Scientist: An arginine stands out from one of the target's helices, with a glutamate a turn away. The protein is MmyR, a TetR-family transcriptional regulator from Streptomyces, and the binder is a nanobody.

The target's sequence is: MKQARAMRTRDQVLDAAAEEFALHGYAGTNLATVAVRTGMTKGALYGHFPSKKALADELVSQSTETWNTIGRSIAETACAPETALRALVLAVSRQMKHDIRFRAALRLAADCTMPAGGAPDLLDRIRREMAAAARDTQQQQAPYSPLATQPPDVVVHLLLTVAYGLSFAAERGAPGRSPATTDKVWELLLTALQLEDISTCHN

The starting nanobody's sequence is: DVQLVESGGGVVQPGGSLRLSCVASGYTFGVKAWGWYRQAPGKEREKVAHIIDEDVQIYADSAKGRFTISRDESKNTVYLQMNSLRPEDTAAYYCRAFASYNSFDYWGQGTLVTVSS

Here is the predicted structure of the unmutated complex.
Amino acid sequence: MKQARAMRTRDQVLDAAAEEFALHGYAGTNLATVAVRTGMTKGALYGHFPSKKALADELVSQSTETWNTIGRSIAETACAPETALRALVLAVSRQMKHDIRFRAALRLAADCTMPAGGAPDLLDRIRREMAAAARDTQQQQAPYSPLATQPPDVVVHLLLTVAYGLSFAAERGAPGRSPATTDKVWELLLTALQLEDISTCHN
Amino acid sequence: DVQLVESGGGVVQPGGSLRLSCVASGYTFGVKAWGWYRQAPGKEREKVAHIIDEDVQIYADSAKGRFTISRDESKNTVYLQMNSLRPEDTAAYYCRAFASYNSFDYWGQGTLVTVSS
């Protein structure tokens, strides 16, 4: 009972902090605002997390484990490297849309105001995994495909730039931006890159 | 921490359809991906389909085009719609949950699917 209540309180702090970090970044977030969101005193919040950095590091650490879990599932099932790359890209986009802690962690990983050290480099891990899948995809595509000659790092940079751009624009309340528009942007981009779900995988 | 219960198995003729369900209970907060696996008698367990969140699906070659994995988060349930069933689909079907918080995978007890005339 007390242990379960303490875990719910800790999760409430993490979710409130994630909302602030995703919206305002590291430098723009203060613990007083997080405390107000949870109905806690600042002192009670420090009982769970001794600093803003500790809180940010925990969000990045948890999101790294989320990514590891997703990556394991993709690696065990994908029948082709383009299927793996498509799944990785859509998983980043989906997690940023539906997992506030993951969205915050990616914002923090790209945030130049975030103090160095402590947390795993989530963004670098995502980049490496996508680059490996992109490289394998390009080795199997026809020489004249639109991106067959592009360096894997350029392809990954494009995909992540779009993911961040779509996530950031939605967070800042750009009028007229809708979930349907986000889905259509991905559909268009993945089709143009020939990363559609390829029906040539036989049963 | 997480308990998975499969249902929906049974006996069906070739060409028929079945819908398997996997209901999750317990601490499901950190579950990020779900899978269906199957094991025919005398064979190793093999992957069938995975789903990440609600709509990123990945299929093994044997399932693609015939099976559909889906998830209803509000019911903590994962489904496997199996169409155009063949005798080689006869197996025990297992649900798997991938949890991030303890690196532990959770398995159901299985539901039996038999495809025969």

How do they meet?

Colleague: All the structures and binding effects here are inferred by computation, not observed. Numbering is sequential, with no antibody scheme. That arginine is the target's R72, which pairs with the binder's D105, while the neighboring E76 pairs with the binder's R96. The binder's CDR2 loop lies against a hydrophobic patch formed by the target's I70, I74, A87 and L90.

Scientist: The first trial is A to F at position 99, in CDR3. What happens?

Colleague: Predicted binding is far weaker, with no reliable pose. The alanine only grazes the target's T69 and R72, and there may be no room for a ring there.

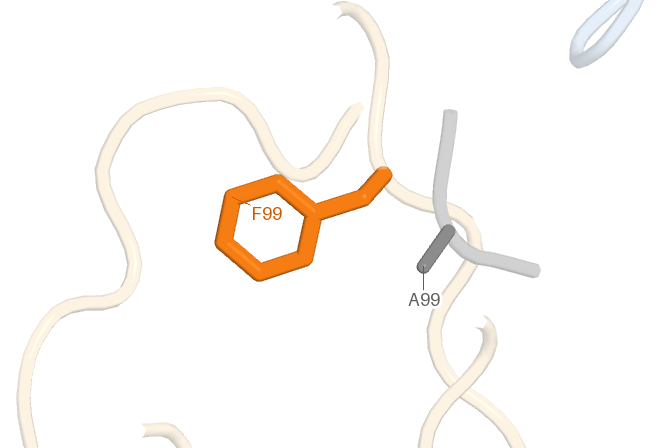
A to F at position 99, with no target residue near enough to draw; close-ups show old side chains gray, new ones orange and target residues blue. Here and below, any dashes link polar atoms that lie close in one sampled model; the text follows the consensus of the predictions, so the two can differ.

Scientist: What about D to Y at position 53, I to N at position 58 and F to M at position 98?

Colleague: That variant is expected to be a much weaker binder, and its placement is uncertain. Originally I58 rests on the target's I74 and T77, and F98 on its S73. Polar asparagine may suit that surface badly, but the edits can't be separated.

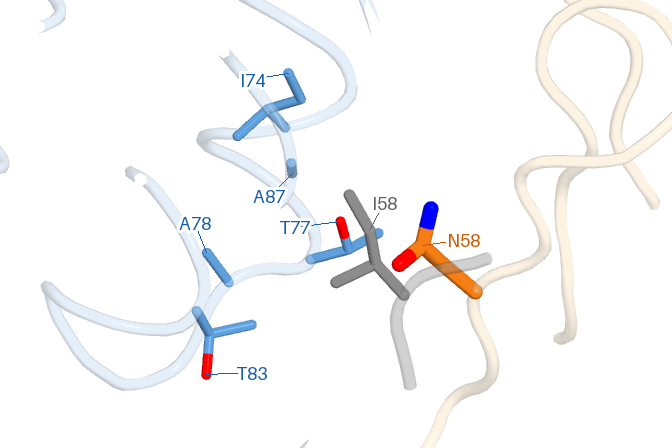
I to N at position 58, with target I74, T77, A78, T83 and A87.

Scientist: And F to L at position 29, Y to F at position 59 and D to Y at position 105?

Colleague: Together they are predicted to impair binding severely, leaving no dependable pose. They replace the ring lying against the target's R101 and the acid paired with its R72. Either loss could matter.

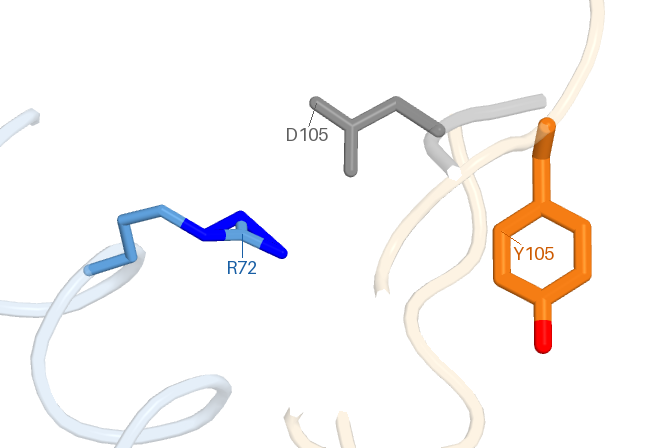
D to Y at position 105, overlaid on the earlier pose, with target R72.

Scientist: Next come D to W at position 53, F to T at position 98 and S to H at position 100.

Colleague: Predicted affinity decreases sharply, and the model can't settle on a complex. Larger rings replace D53, near the target's R94 and Q95, and S100, against its E65, while threonine offers S73 less surface. No single cause stands out.

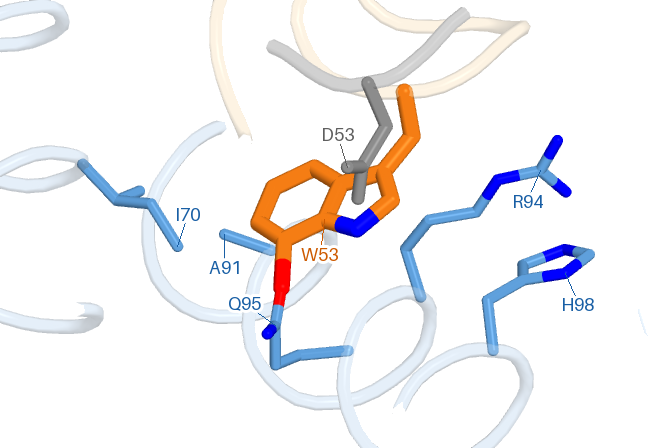
D to W at position 53, with target I70, A91, R94, Q95 and H98.

Scientist: How about H to Y at position 50, D to W at position 55 and R to Y at position 96?

Colleague: This is a far poorer predicted binder, without a trustworthy pose. H50 hydrogen-bonds to the target's S73 and T77, while D55 and R96 form salt bridges to its R94 and E76. Neutral rings can't replace those charges, though the blame may be shared.

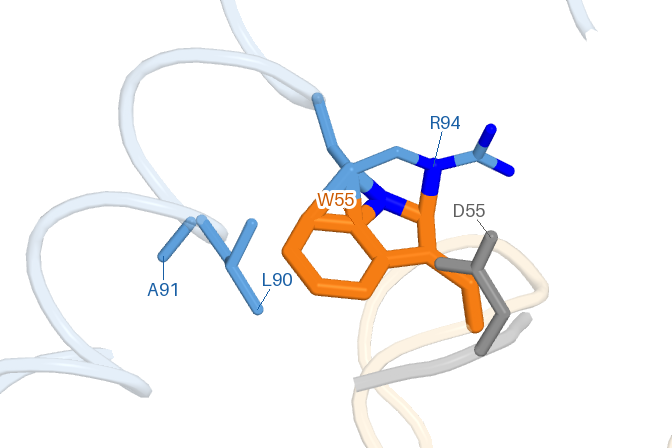
D to W at position 55, with target L90, A91 and R94.

Scientist: What does D to G at position 105 do alone?

Colleague: It is predicted to impair binding greatly, and no convincing pose emerges. Glycine removes the carboxylate facing the target's R72, which suggests that salt bridge matters. It may also loosen the loop.

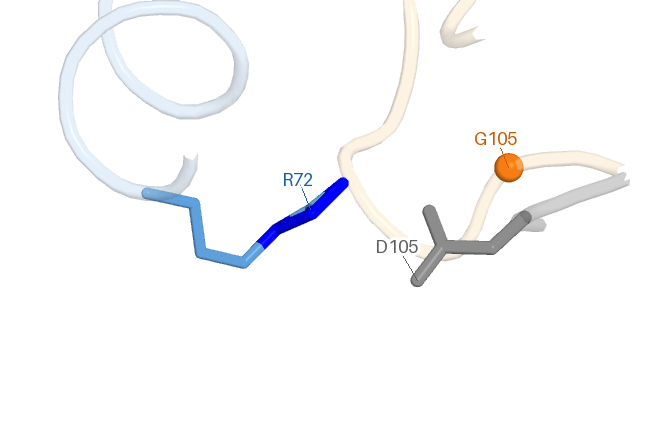
D to G at position 105, overlaid on the earlier pose, with target R72.

Scientist: And A to M at position 33 with D to E at position 105?

Colleague: Predicted binding is much weaker, with the pose unresolved. Glutamate keeps the charge but may overreach the target's R72, or methionine may crowd its S73, which the alanine only brushes.

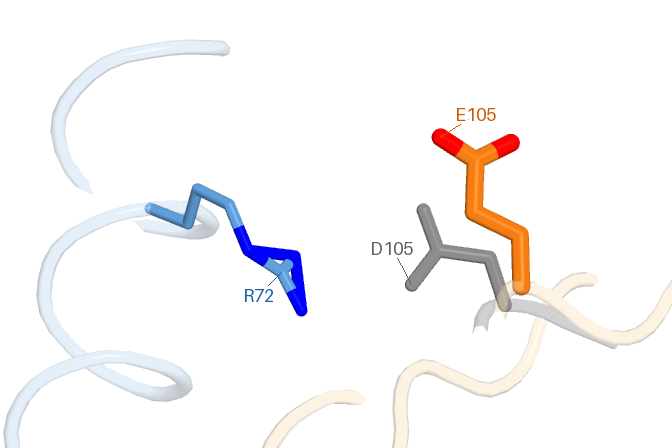
D to E at position 105, overlaid on the earlier pose, with target R72.

Scientist: Now G to R at position 30, in CDR1.

Colleague: Predicted affinity increases, making this the best design so far. Glycine has no steady contact, and arginine merely skims the target's H98. The gain may be indirect: the binder's K32 and D53 acquire hydrogen bonds to the target's Q95 and H98, respectively, although D55's packing on R94 and K64's salt bridge to the target's D197 disappear.

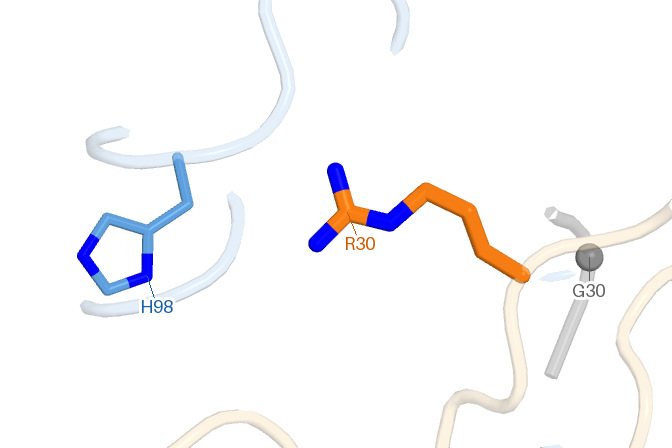
G to R at position 30, with target H98.

Scientist: On that background, what about V to I at position 56 and Y to G at position 101?

Colleague: The pair is predicted to improve binding, and both carry forward. Isoleucine keeps valine's contacts with the target's A87 and L90 and also reaches A91, a natural fit for a nonpolar patch. Tyrosine hardly meets the target's E65, whereas glycine hydrogen-bonds to it through the backbone. Either could be responsible.

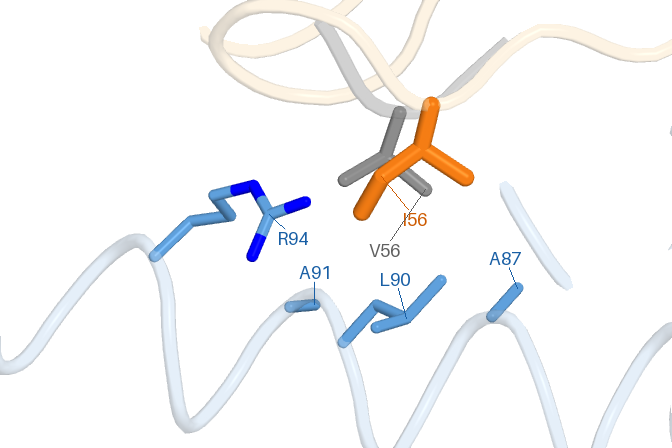
V to I at position 56, with target A87, L90, A91 and R94.

Scientist: And D to Y at position 105, by itself?

Colleague: The result is expected to be a far weaker binder. The salt bridge to the target's R72 disappears, and tyrosine just grazes E76. Aspartate sits near E76's like charge, but pairing with R72 apparently outweighs that repulsion.

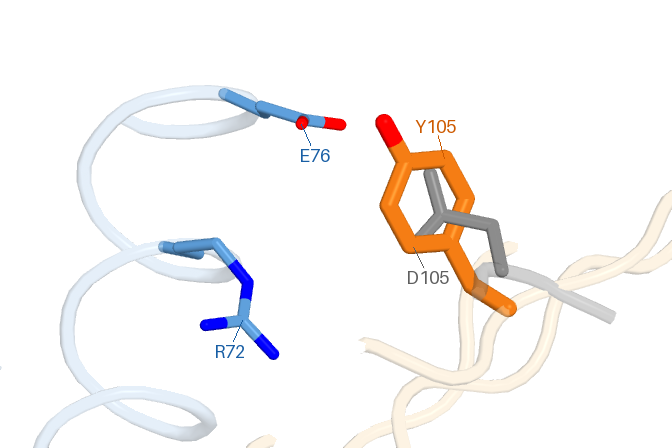
D to Y at position 105, with target R72 and E76.

Scientist: What of Y to G at position 27, R to N at position 96 and S to F at position 103?

Colleague: Predicted affinity decreases steeply, and no credible pose remains. Y27 has no steady contact and S103 scarcely meets the target's R72. Losing R96's bridge to the target's E76 is a plausible cause, though not an isolated one.

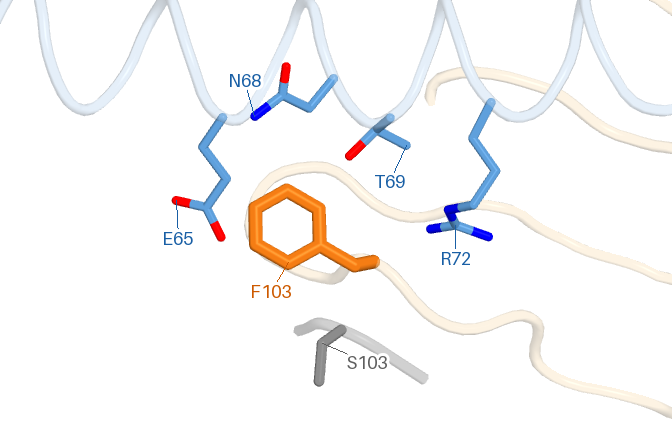
S to F at position 103, overlaid on the earlier pose, with target E65, N68, T69 and R72.

Scientist: Then D to A at position 55, in CDR2?

Colleague: Predicted binding is weaker. Alanine sits against the target's R94 but can't form the salt bridge. The binder's D53 takes up that pairing, seemingly without fully compensating.

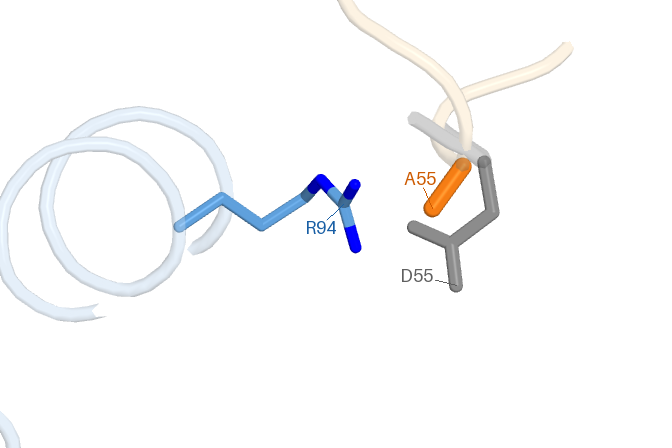
D to A at position 55, with target R94.

Scientist: How does D to Y at position 53 fare alone?

Colleague: It gives a poorer predicted binder. Tyrosine keeps aspartate's contact with the target's R94 and hydrogen bond to Q95, and adds packing against I70, A91 and Q95. Those contacts don't explain the decline; more contact isn't automatically a better fit.

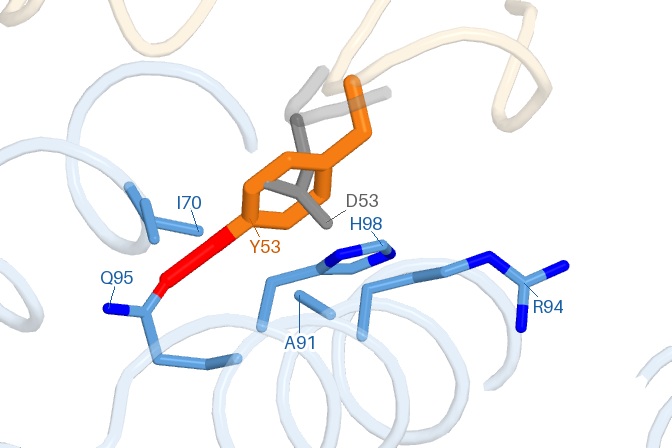
D to Y at position 53, with target I70, A91, R94, Q95 and H98.

Scientist: And Y to V at position 27?

Colleague: Predicted binding is essentially unchanged, so the edit isn't kept. Neither residue holds a steady contact with the target, and the shifts elsewhere seem to balance out.

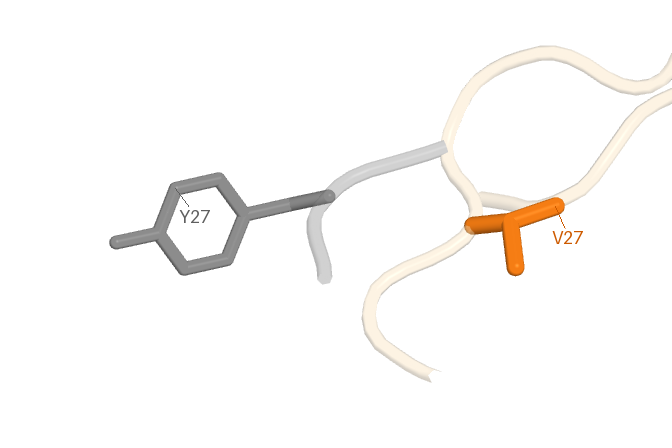
Y to V at position 27, with the old binder overlaid on the new pose and no target residue near enough to draw.

Scientist: What about Y to W at position 59?

Colleague: This is expected to be a stronger binder, and becomes the best design so far. Its backbone hydrogen bonds to the target's tail shift from S199 and C201 to T200 and C201. The binder's K47 and D55 also regain packing against the target's T77 and R94, respectively, so the larger ring may help indirectly, by adjusting how the binder sits.

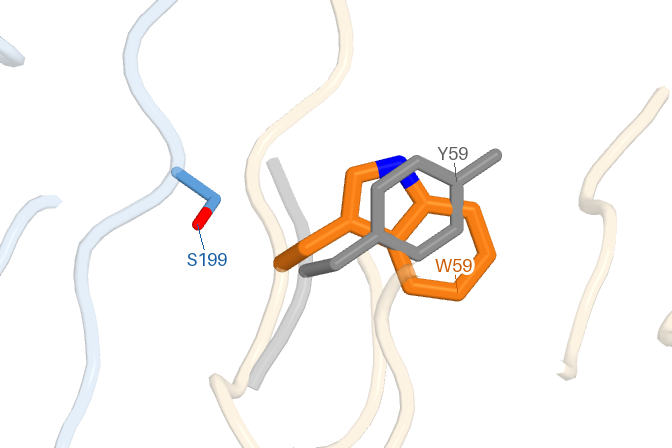
Y to W at position 59, with target S199.

Scientist: And I to W at position 56?

Colleague: That edit is predicted to impair binding heavily, with no reliable pose. Isoleucine nestles against the target's A87, L90 and A91, where tryptophan is probably too bulky.

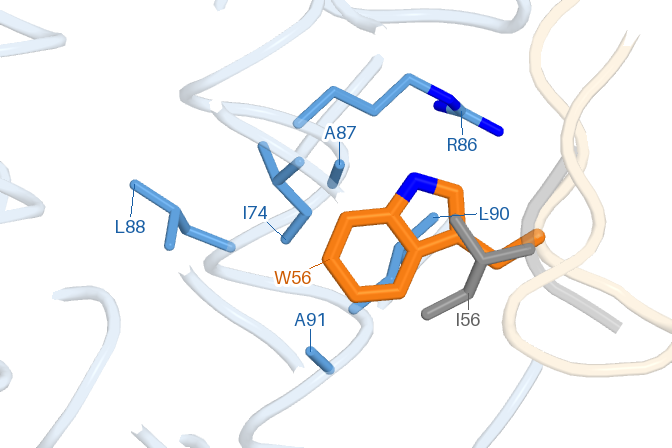
I to W at position 56, overlaid on the earlier pose, with target I74, R86, A87, L88, L90 and A91.

Scientist: Now D to L at position 53, S to D at position 100 and F to H at position 104.

Colleague: Predicted binding is stronger, and all three are kept. Leucine trades aspartate's contact with the target's R94 and hydrogen bond to Q95 for packing against I70, A91 and Q95, perhaps fitting more compactly than tyrosine. Serine only brushes the target's E65, T66 and T69, whereas D100 rests on E65 and T66 and hydrogen-bonds to both threonines. Position 104 has no steady contact either way. The credit belongs to the set.

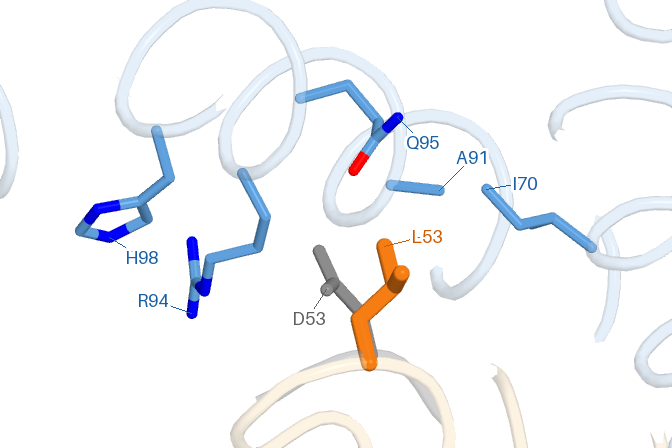
D to L at position 53, with target I70, A91, R94, Q95 and H98.

Scientist: What about K to N at position 32, I to F at position 56 and R to H at position 96?

Colleague: That is a much poorer predicted binder. Asparagine gives up lysine's packing on the target's T66 and T69, phenylalanine keeps A87 and L90 but loses A91 and R94, and histidine drops the bridge to E76. Each could contribute.

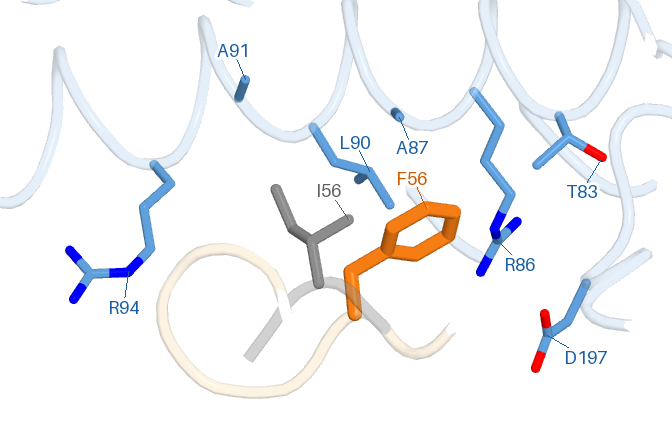
I to F at position 56, with target T83, R86, A87, L90, A91, R94 and D197.

Scientist: Which design comes out best overall?

Colleague: The one carrying R30, L53, I56, W59, D100, G101 and H104. Its predicted binding is far stronger than the starting design's, and its interface is modelled with confidence.

Its sequence is: DVQLVESGGGVVQPGGSLRLSCVASGYTFRVKAWGWYRQAPGKEREKVAHIILEDIQIWADSAKGRFTISRDESKNTVYLQMNSLRPEDTAAYYCRAFADGNSHDYWGQGTLVTVSS

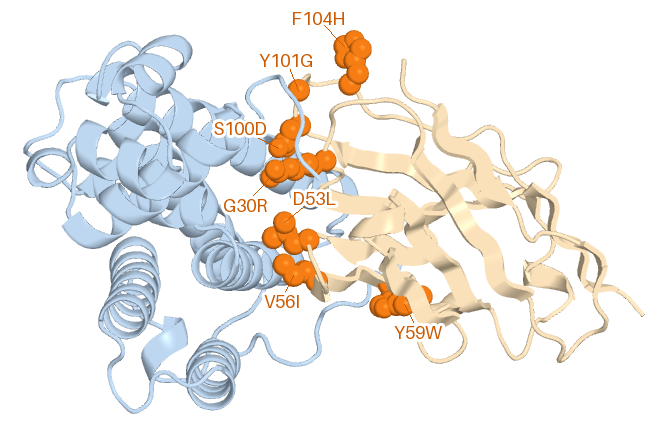
The final complex, with the target pale blue, the binder pale orange and side chains that differ from the start as orange spheres.

Scientist: So what does this target want from a binder?

Colleague: The predictions favor matched charges beside a close-fitting hydrophobic patch. Single edits support aspartate at binder positions 105 and 55, facing the target's R72 and R94. R96 opposite the target's E76 also looks valuable, though it changes only alongside other residues.

Medium aliphatic side chains at 53, 56 and 58 suit the target's surface around I70, A87, L90, A91 and T77. D100 and the backbone of G101 supply hydrogen bonds around the target's E65, T66 and T69, with that support coming from combined edits. Arginine at 30 and tryptophan at 59 are favored, perhaps indirectly. The predictions argue against removing the paired charges, and against bulky aromatic rings at 53, 56 or 99.